# Antibody mutations against a Duncaniella nucleotidyltransferase family protein

The target is a nucleotidyltransferase family protein from uncultured Duncaniella sp.

Target sequence: MKLIERHIQAILELCRKYKVKALYVFGSILTTRFNADSDVDFAVSFDKSRLTLDAYAENFFSFQFELEAIFKRRVDLVCYDAISNPVFRKEIDETKYQLYG

Starting antibody Fv: VH: DVQLQESGPSLVKPSQTLSLTCSVTGDSIRADHFSWIRKFPGNRLEYMGFVNYRDYIKYNPSLKSRISITRDTSKNQYYLDLNSVTTEDTATYYCANTTDDYWGQGTLVTVSA VL: DIVLTQSPATLSVTPGNSVSLSCRASQSVGSWLHWYQQKSHESPRLLIKYASTRESGIPSRFSGSGSGTDFTLSINSVETEDFGMYFCQQRYSWPYTFGGGTKLEIK

This is the structural model for those sequences.
């Protein structure tokens, strides 16, 4: 979480820029196992009422790209509303921490 | 540490294709945002385009019909192709990993008849 | 495209004095404004990221401020090694763009 706290203002600005509805962090960054080689795991919801389909896809990839530039490491980004695996959905819901929205 | 080095011709004739290679050494695999940037005479800088490790690509709209950025991950090399060059394409060309702020030394390419 | 206007184009200074360099954006870029230094025959070097965050290894005499459209790079007590070109860059909106630069030279 210290890595998130260091960059929180840039993350919040990025969420506003890309019209993010909600942003969550999950995975190892919430644990003591997080290290310099760890990916940062985010789940994002966009406000679909404010985006065309093409703009939605562009925002997803651009948002992921800019998060990686902030953290200088791989960011695994999932679309929260599109998670179809119920086991995976449950695991995220039990462990996630909300950063925006 | 990451090292980037541009290579290719220093002189290209108008209407030809400018082709450059960026060779990457060191630990450059994580979250790679690979870019081509050029500096014209008179110190104007232009961000030409980028590709990342997920093959997400953007090209500057001013170059979109002429530019191609590709990569060969087995060789750790990135390529710039700029078609139909004119003398206005004379510049120093840099490859960069701007996520970690690593830049090549740059290579001057002159477009002249 | 977002246009970045840097002023002055050339700034002459005696070492030991302090200077401020201006970058103005044609529209808001939030805090997504970075500063680079380029000395003769060298590649650009990142000095300040996100308007005010100094890059690792950059001397504390360099500082950045501003947000939105008006940004300043300050160099407190200029040293002889600081002479060269300074560029601002916005990474808010594609295509990313650079300012026209400020040349810092010895008076």
């Amino acid at each position: 979480m210290k890595l998130i706290e260091r960059h929180i203002q840039a993350i919040l600005e990025l969420c506003r820029k890309y019209k993010v509805k909600a942003l969550y962090v999950f995975g190892s960054i919430l644990t003591t196992r997080f290290n310099a080689d760890s990916d940062v795991d985010f789940a994002v919801s966009f406000d679909k009422s404010r985006l065309t389909l093409d703009a939605y896809a562009e925002n997803f990839f651009s948002f992921q790209f800019e998060l990686e530039a902030i953290f200088k490491r791989r960011v695994d980004l999932v679309c929260y509303d599109a998670i179809s695996n119920p086991v995976f959905r449950k695991e995220i819901d039990e462990t996630k921490y909300q950063l925006y929205g | 540490d990451v090292q980037l080095q541009e290579s290719g011709p220093s002189l290209v004739k108008p209407s030809q294709t400018l082709s450059l290679t960026c060779s990457v050494t060191g630990d450059s695999i994580r979250a790679d945002h690979f870019s081509w940037i050029r500096k014209f005479p008179g110190n104007r800088l232009e961000y030409m385009g980028f590709v990342n490790y997920r093959d997400y690509i953007k090209y500057n709209p001013s170059l979109k019909s002429r530019i191609s950025i590709t990569r060969d991950t087995s060789k750790n090399q990135y390529y710039l192709d700029l078609n139909s060059v004119t003398t206005e394409d004379t510049a120093t060309y840099y490859c960069a990993n701007t996520t970690d702020d690593y830049w090549g030394q740059g290579t001057l390419v002159t477009v002249s008849a | 495209d977002i246009v970045l206007t840097q002023s002055p184009a050339t700034l002459s200074v005696t070492p030991g004095n302090s200077v401020s360099l201006s970058c103005r954006a044609s529209q808001s870029v939030g805090s997504w404004l970075h500063w680079y230094q380029q000395k003769s025959h060298e590649s650009p070097r990142l000095l300040i990221k996100y308007a005010s965050t100094r890059e690792s290894g950059i001397p504390s005499r360099f500082s950045g401020s501003g947000s939105g459209t008006d940004f300043t790079l300050s160099i407190n007590s200029v040293e002889t090694e600081d002479f060269g070109m300074y560029f601002c860059q916005q990474r808010y909106s594609w295509p990313y763009t650079f300012g026209g630069g400020t040349k810092l030279e010895i008076k």

Every structure and binding outcome here is a computed prediction, not a measurement.

## Around the target's Phe65 and Glu68

Is H:Y56H predicted to gain affinity? No, affinity falls. (H: and L: mark the antibody's heavy and light chains, each numbered sequentially; target residues have no prefix.) In CDR-H2, H:Tyr56 hydrogen-bonds to Glu58 and Ser62 and rests against Phe61 and Phe65. The mutant has no reliable modelled pose, but the shorter, more polar histidine probably cannot do both jobs.

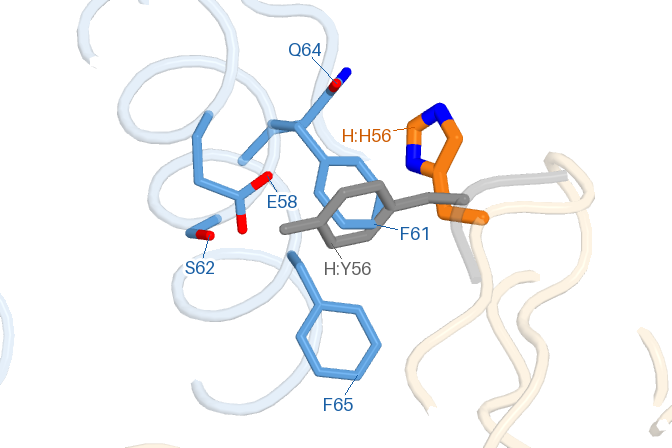
H:Y56H beside Phe61, Ser62 and Phe65, with the old side chain gray, the new one orange and target residues blue. In every panel, a dashed line is a polar contact in that particular model; the text counts only contacts that most of the models share.

True or false: L:R91W is predicted to bind less tightly than the starting design. True. L:Arg91, in CDR-L3, only grazes Lys17, Phe65 and Glu66. The tryptophan mutant cannot be placed with confidence; perhaps its rigid bulk does not fit.

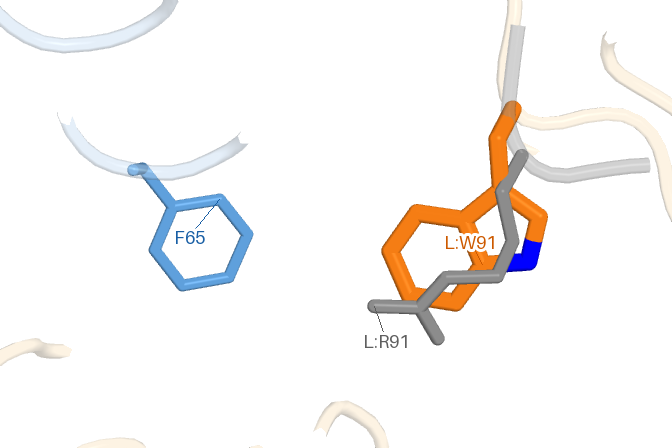
L:R91W near Phe65.

Does pairing H:A31D with H:N52E reduce predicted affinity? Yes, and the pose becomes uncertain. H:Ala31 in CDR-H1 lies against Arg73 and Arg74, while H:Asn52 in CDR-H2 brushes Phe65 and Glu68. A new acid near Glu68 could be repelled, though neither mutation is tested alone.

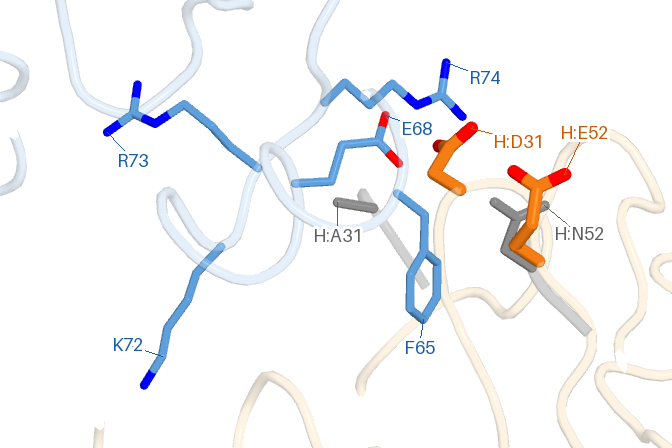
H:A31D and H:N52E laid onto the earlier pose, with Phe65, Glu68, Arg73 and Arg74.

Is H:D32I a gain-of-affinity mutation in the model? Yes, and it becomes the current lead. H:Asp32 in CDR-H1 has no lasting target contact, whereas isoleucine nestles against Glu68 and Arg73, although H:Ala31 lets go of Arg73. Charged side chains have nonpolar stems, and isoleucine plausibly exploits these.

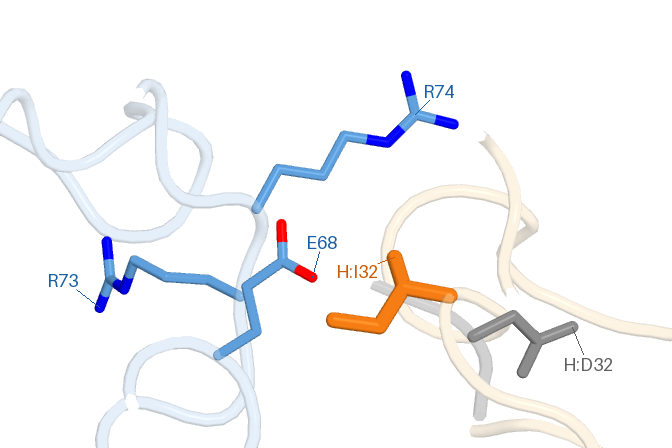
H:D32I with Glu68, Arg73 and Arg74.

True or false: combining H:Y56S and L:R91Q weakens predicted binding relative to the current lead. True, and greatly, with no dependable pose. In the lead, H:Tyr56 engages Glu58, Phe61, Ser62 and Phe65, and the backbone of L:Arg91 hydrogen-bonds to Lys17. Losing the tyrosine ring is the likelier cause, given the histidine result, but glutamine may contribute.

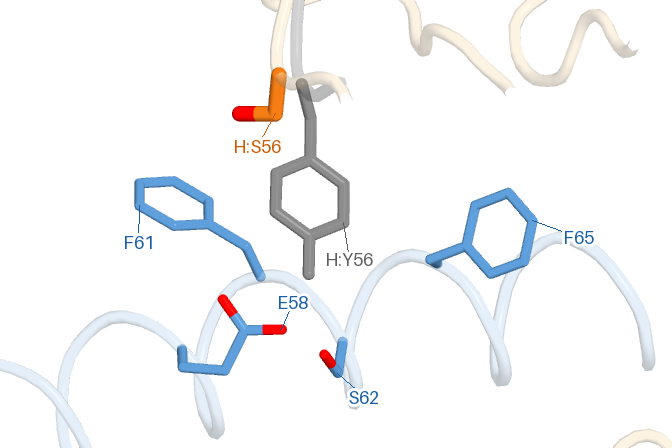
H:Y56S laid onto the earlier pose, with Glu58, Phe61, Ser62 and Phe65.

Does H:F50N lower the computed affinity? Yes, sharply. H:Phe50 in CDR-H2 sits against Phe65, and the asparagine mutant yields no trustworthy pose. A polar amide is probably a poor cover for that hydrophobic ring.

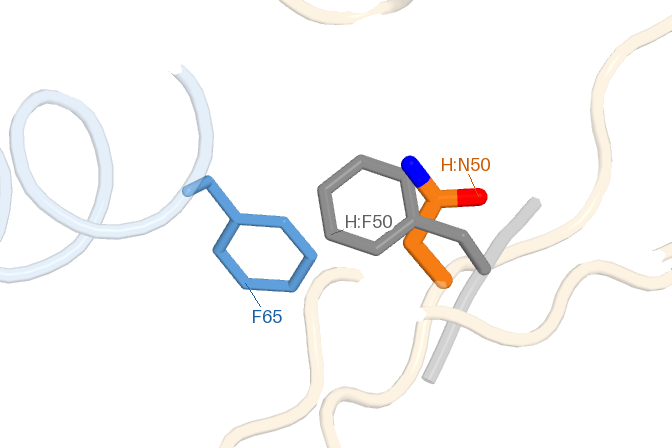
H:F50N next to Phe65.

## The light chain and CDR-H3 along the helices

Do H:T99P and L:W32F together bring a predicted gain in affinity? Yes, and both enter the current lead. In CDR-H3, proline keeps threonine's contact with Ala69; in CDR-L1, phenylalanine keeps tryptophan's contacts with Glu13 and Leu14. L:Arg91 loses its backbone hydrogen bond to Lys17. These contacts do not explain the gain, and neither mutation can claim it alone.

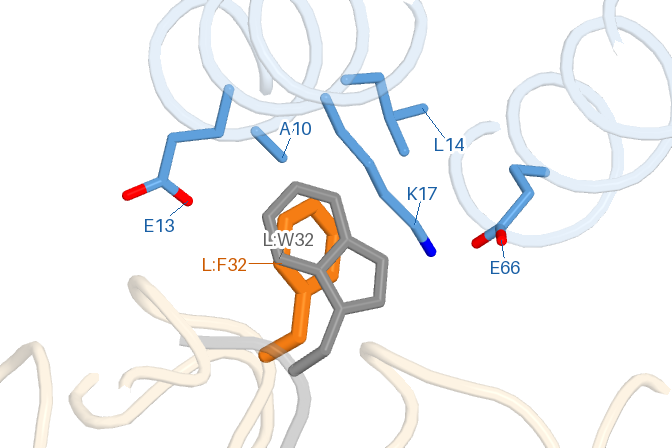
L:W32F with Ala10, Glu13, Leu14 and Lys17.

True or false: L:R91S is expected to bind less tightly than the current lead. False; it binds more tightly and takes over as lead. Arginine only skims Glu66, and serine only skims Lys17 and Glu66, but H:Asn52 now settles against Phe65. A small residue here may let its neighbours seat better, which would also fit the tryptophan result.

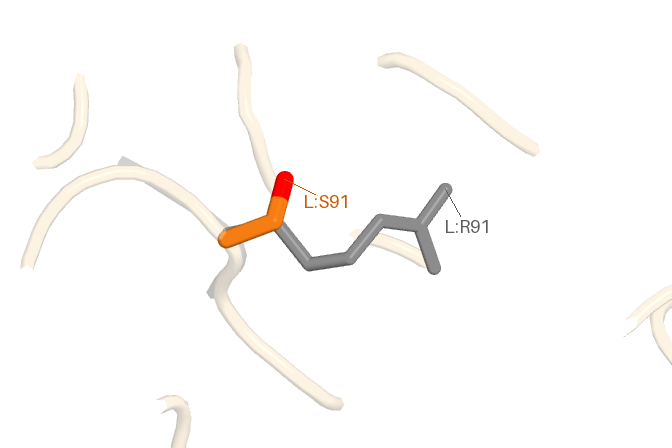
L:R91S, with no target residue close enough to be drawn.

## The heavy chain beside the Lys72–Arg74 loop

Does H:Y53R cost predicted affinity? Yes. H:Tyr53 in CDR-H2 hydrogen-bonds to Glu68 and lies against both Glu68 and Arg74. Arginine gives up those contacts and brings its positive charge close to Arg74, so repulsion is a likely cause.

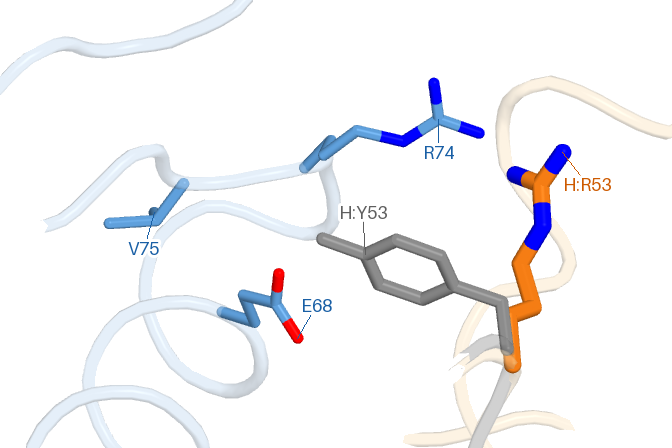
H:Y53R with Glu68, Arg74 and Val75.

Is H:H33A with H:P99L predicted to raise affinity? No, it is about unchanged, and the lead stays. Alanine in CDR-H1 keeps histidine's contact with Phe65 but loses its packing and hydrogen bond with Glu68. H:Pro99 rests on Lys72 in the lead, while leucine only grazes Ala69 and Lys72. Those lost contacts seem dispensable, unless the mutations offset each other.

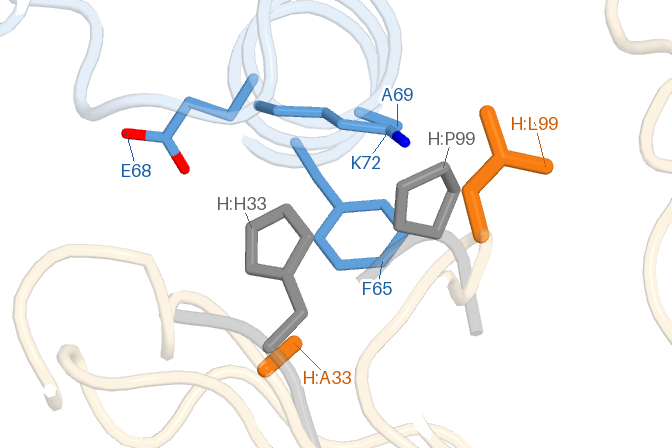
H:H33A and H:P99L with Phe65, Glu68, Ala69 and Lys72.

True or false: restoring two starting residues through H:I32D and L:S91R weakens modelled binding. True. Aspartate abandons isoleucine's packing with Glu68 and Arg73 and merely brushes Arg74, while L:Arg91 hardly reaches Glu66. H:Arg30 gains contacts with Asp37 and a salt bridge to Asp39, evidently too little to compensate. This agrees with the earlier single mutants.

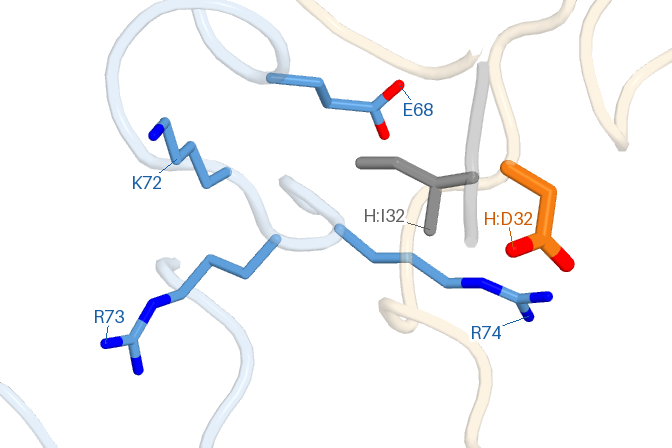
H:I32D with Glu68, Lys72, Arg73 and Arg74.

## CDR-L3 and CDR-H2

Does combining H:F50V and L:Y92W reduce predicted affinity? No, it raises it, and both join the current lead. Valine still touches Phe65, suggesting that this position needs a hydrophobic side chain but not necessarily a ring. In CDR-L3, tryptophan retains tyrosine's packing and backbone hydrogen bond with Lys17 and also reaches Glu13. Nearby, L:Tyr96 gains a hydrogen bond to Glu66. This mutant alone cannot divide the credit.

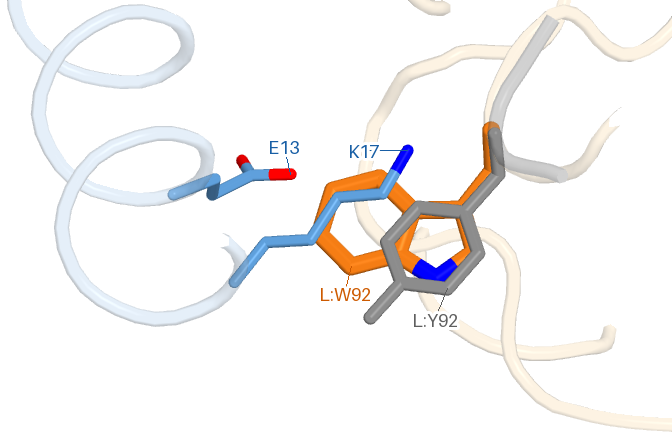
L:Y92W with Glu13 and Lys17.

Do L:W92L and L:S93N add affinity in the model? No, they reduce it. Leucine holds both interactions with Lys17 but loses Glu13, while asparagine, like serine, only grazes Lys17. The smaller surface at L:92 is the likelier cause, though the two changes are not separated.

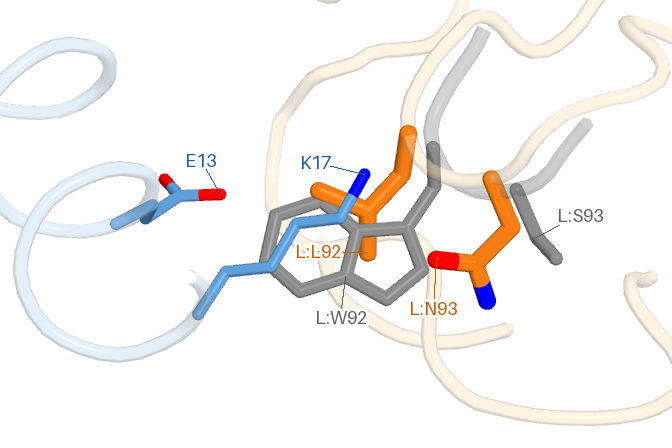
L:W92L and L:S93N with Glu13 and Lys17.

True or false: H:Y53S with L:Y96K is predicted to bind less tightly than the current lead. False; binding is roughly equal, and neither is kept. Serine trades tyrosine's contacts with Glu68 and Arg74 for a hydrogen bond to Arg74, and H:His33 picks up a bond to Glu68. Lysine loses the Glu66 hydrogen bond and finds no steady partner. H:53 thus appears to tolerate a small neutral residue, at least in this pairing.

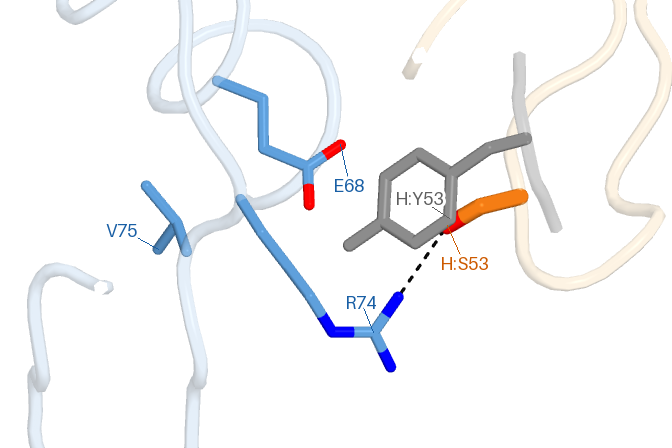
H:Y53S with Glu68, Arg74 and Val75.

Do H:R54H and L:V29Y lower the expected affinity? Yes. H:Arg54 in CDR-H2 lies against Gln64, forms a salt bridge with Glu68 and hydrogen-bonds to the Val75 backbone; histidine just brushes Glu68. In CDR-L1, valine's faint touch on Glu13 disappears with tyrosine. H:His33 and H:Asn52 gain bonds to Glu68, and H:Tyr53 to the Val75 backbone, yet the mutant still trails. Losing arginine's reach and charge is a plausible but unisolated cause.

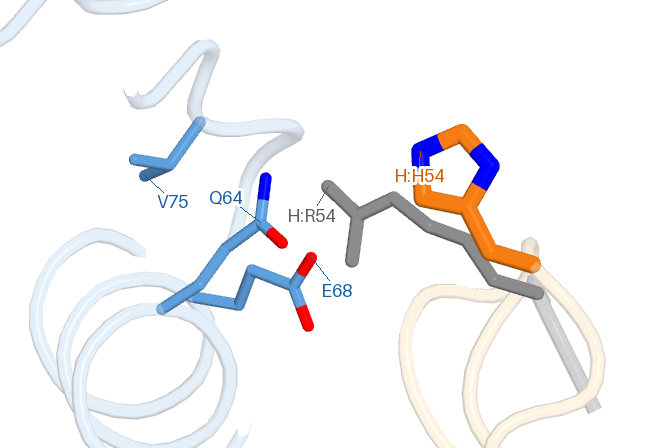
H:R54H with Gln64, Glu68 and Val75.

Is L:W92Y predicted to gain affinity? No, it loses some, and tryptophan stays. Tyrosine preserves both interactions with Lys17 but, like leucine, misses Glu13. This single mutation shows that tryptophan contributes in its own right, probably because its broader ring spans both residues.

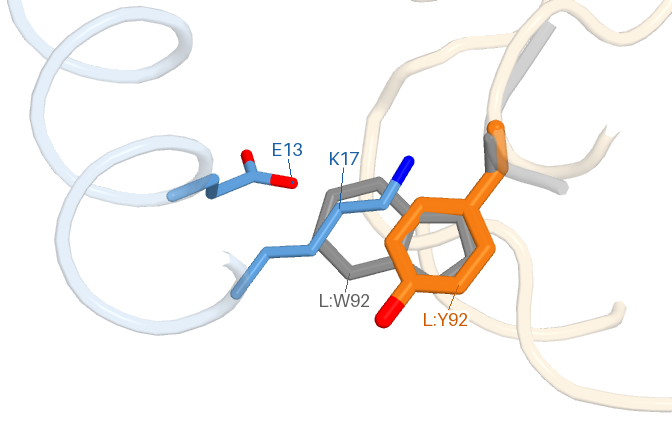
L:W92Y with Glu13 and Lys17.

## What this target wants from a binder

The best design carries H:D32I, H:F50V, H:T99P, L:W32F, L:R91S and L:Y92W. It has a confidently modelled interface and is predicted to bind far better than the start.

Final sequence: VH: DVQLQESGPSLVKPSQTLSLTCSVTGDSIRAIHFSWIRKFPGNRLEYMGVVNYRDYIKYNPSLKSRISITRDTSKNQYYLDLNSVTTEDTATYYCANTPDDYWGQGTLVTVSA VL: DIVLTQSPATLSVTPGNSVSLSCRASQSVGSFLHWYQQKSHESPRLLIKYASTRESGIPSRFSGSGSGTDFTLSINSVETEDFGMYFCQQSWSWPYTFGGGTKLEIK

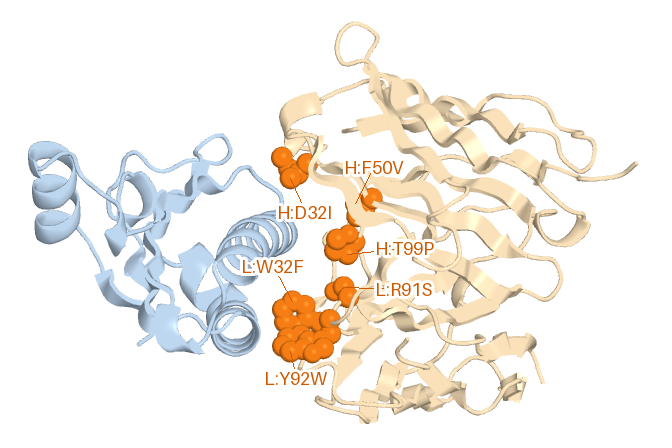
The final complex, with the target pale blue, the binder pale orange and side chains that differ from the start as orange spheres.

The predictions favor nonpolar cover for Phe65: a hydrophobic residue at H:50 and tyrosine at H:56, which also meets Phe61 and Ser62. Around Glu68, they favor isoleucine at H:32, a neutral residue at H:53 and, less certainly, the long, positive arginine at H:54.

On the light chain, they favor tryptophan at L:92 across Glu13 and Lys17, with a small residue at L:91. L:Phe32 covers Ala10, Glu13 and Leu14, though its benefit is not separated from that of H:Pro99. Hydrogen bonds from L:Ser31 to Glu13 and salt bridges from H:Asp100 and L:Glu55 to Lys72 also support the modelled interface, but go untested.

They argue against a polar residue at H:50, a smaller one at H:56, bulk at L:91, a positive charge at H:53 beside Arg74 and, more tentatively, added acids near Glu68.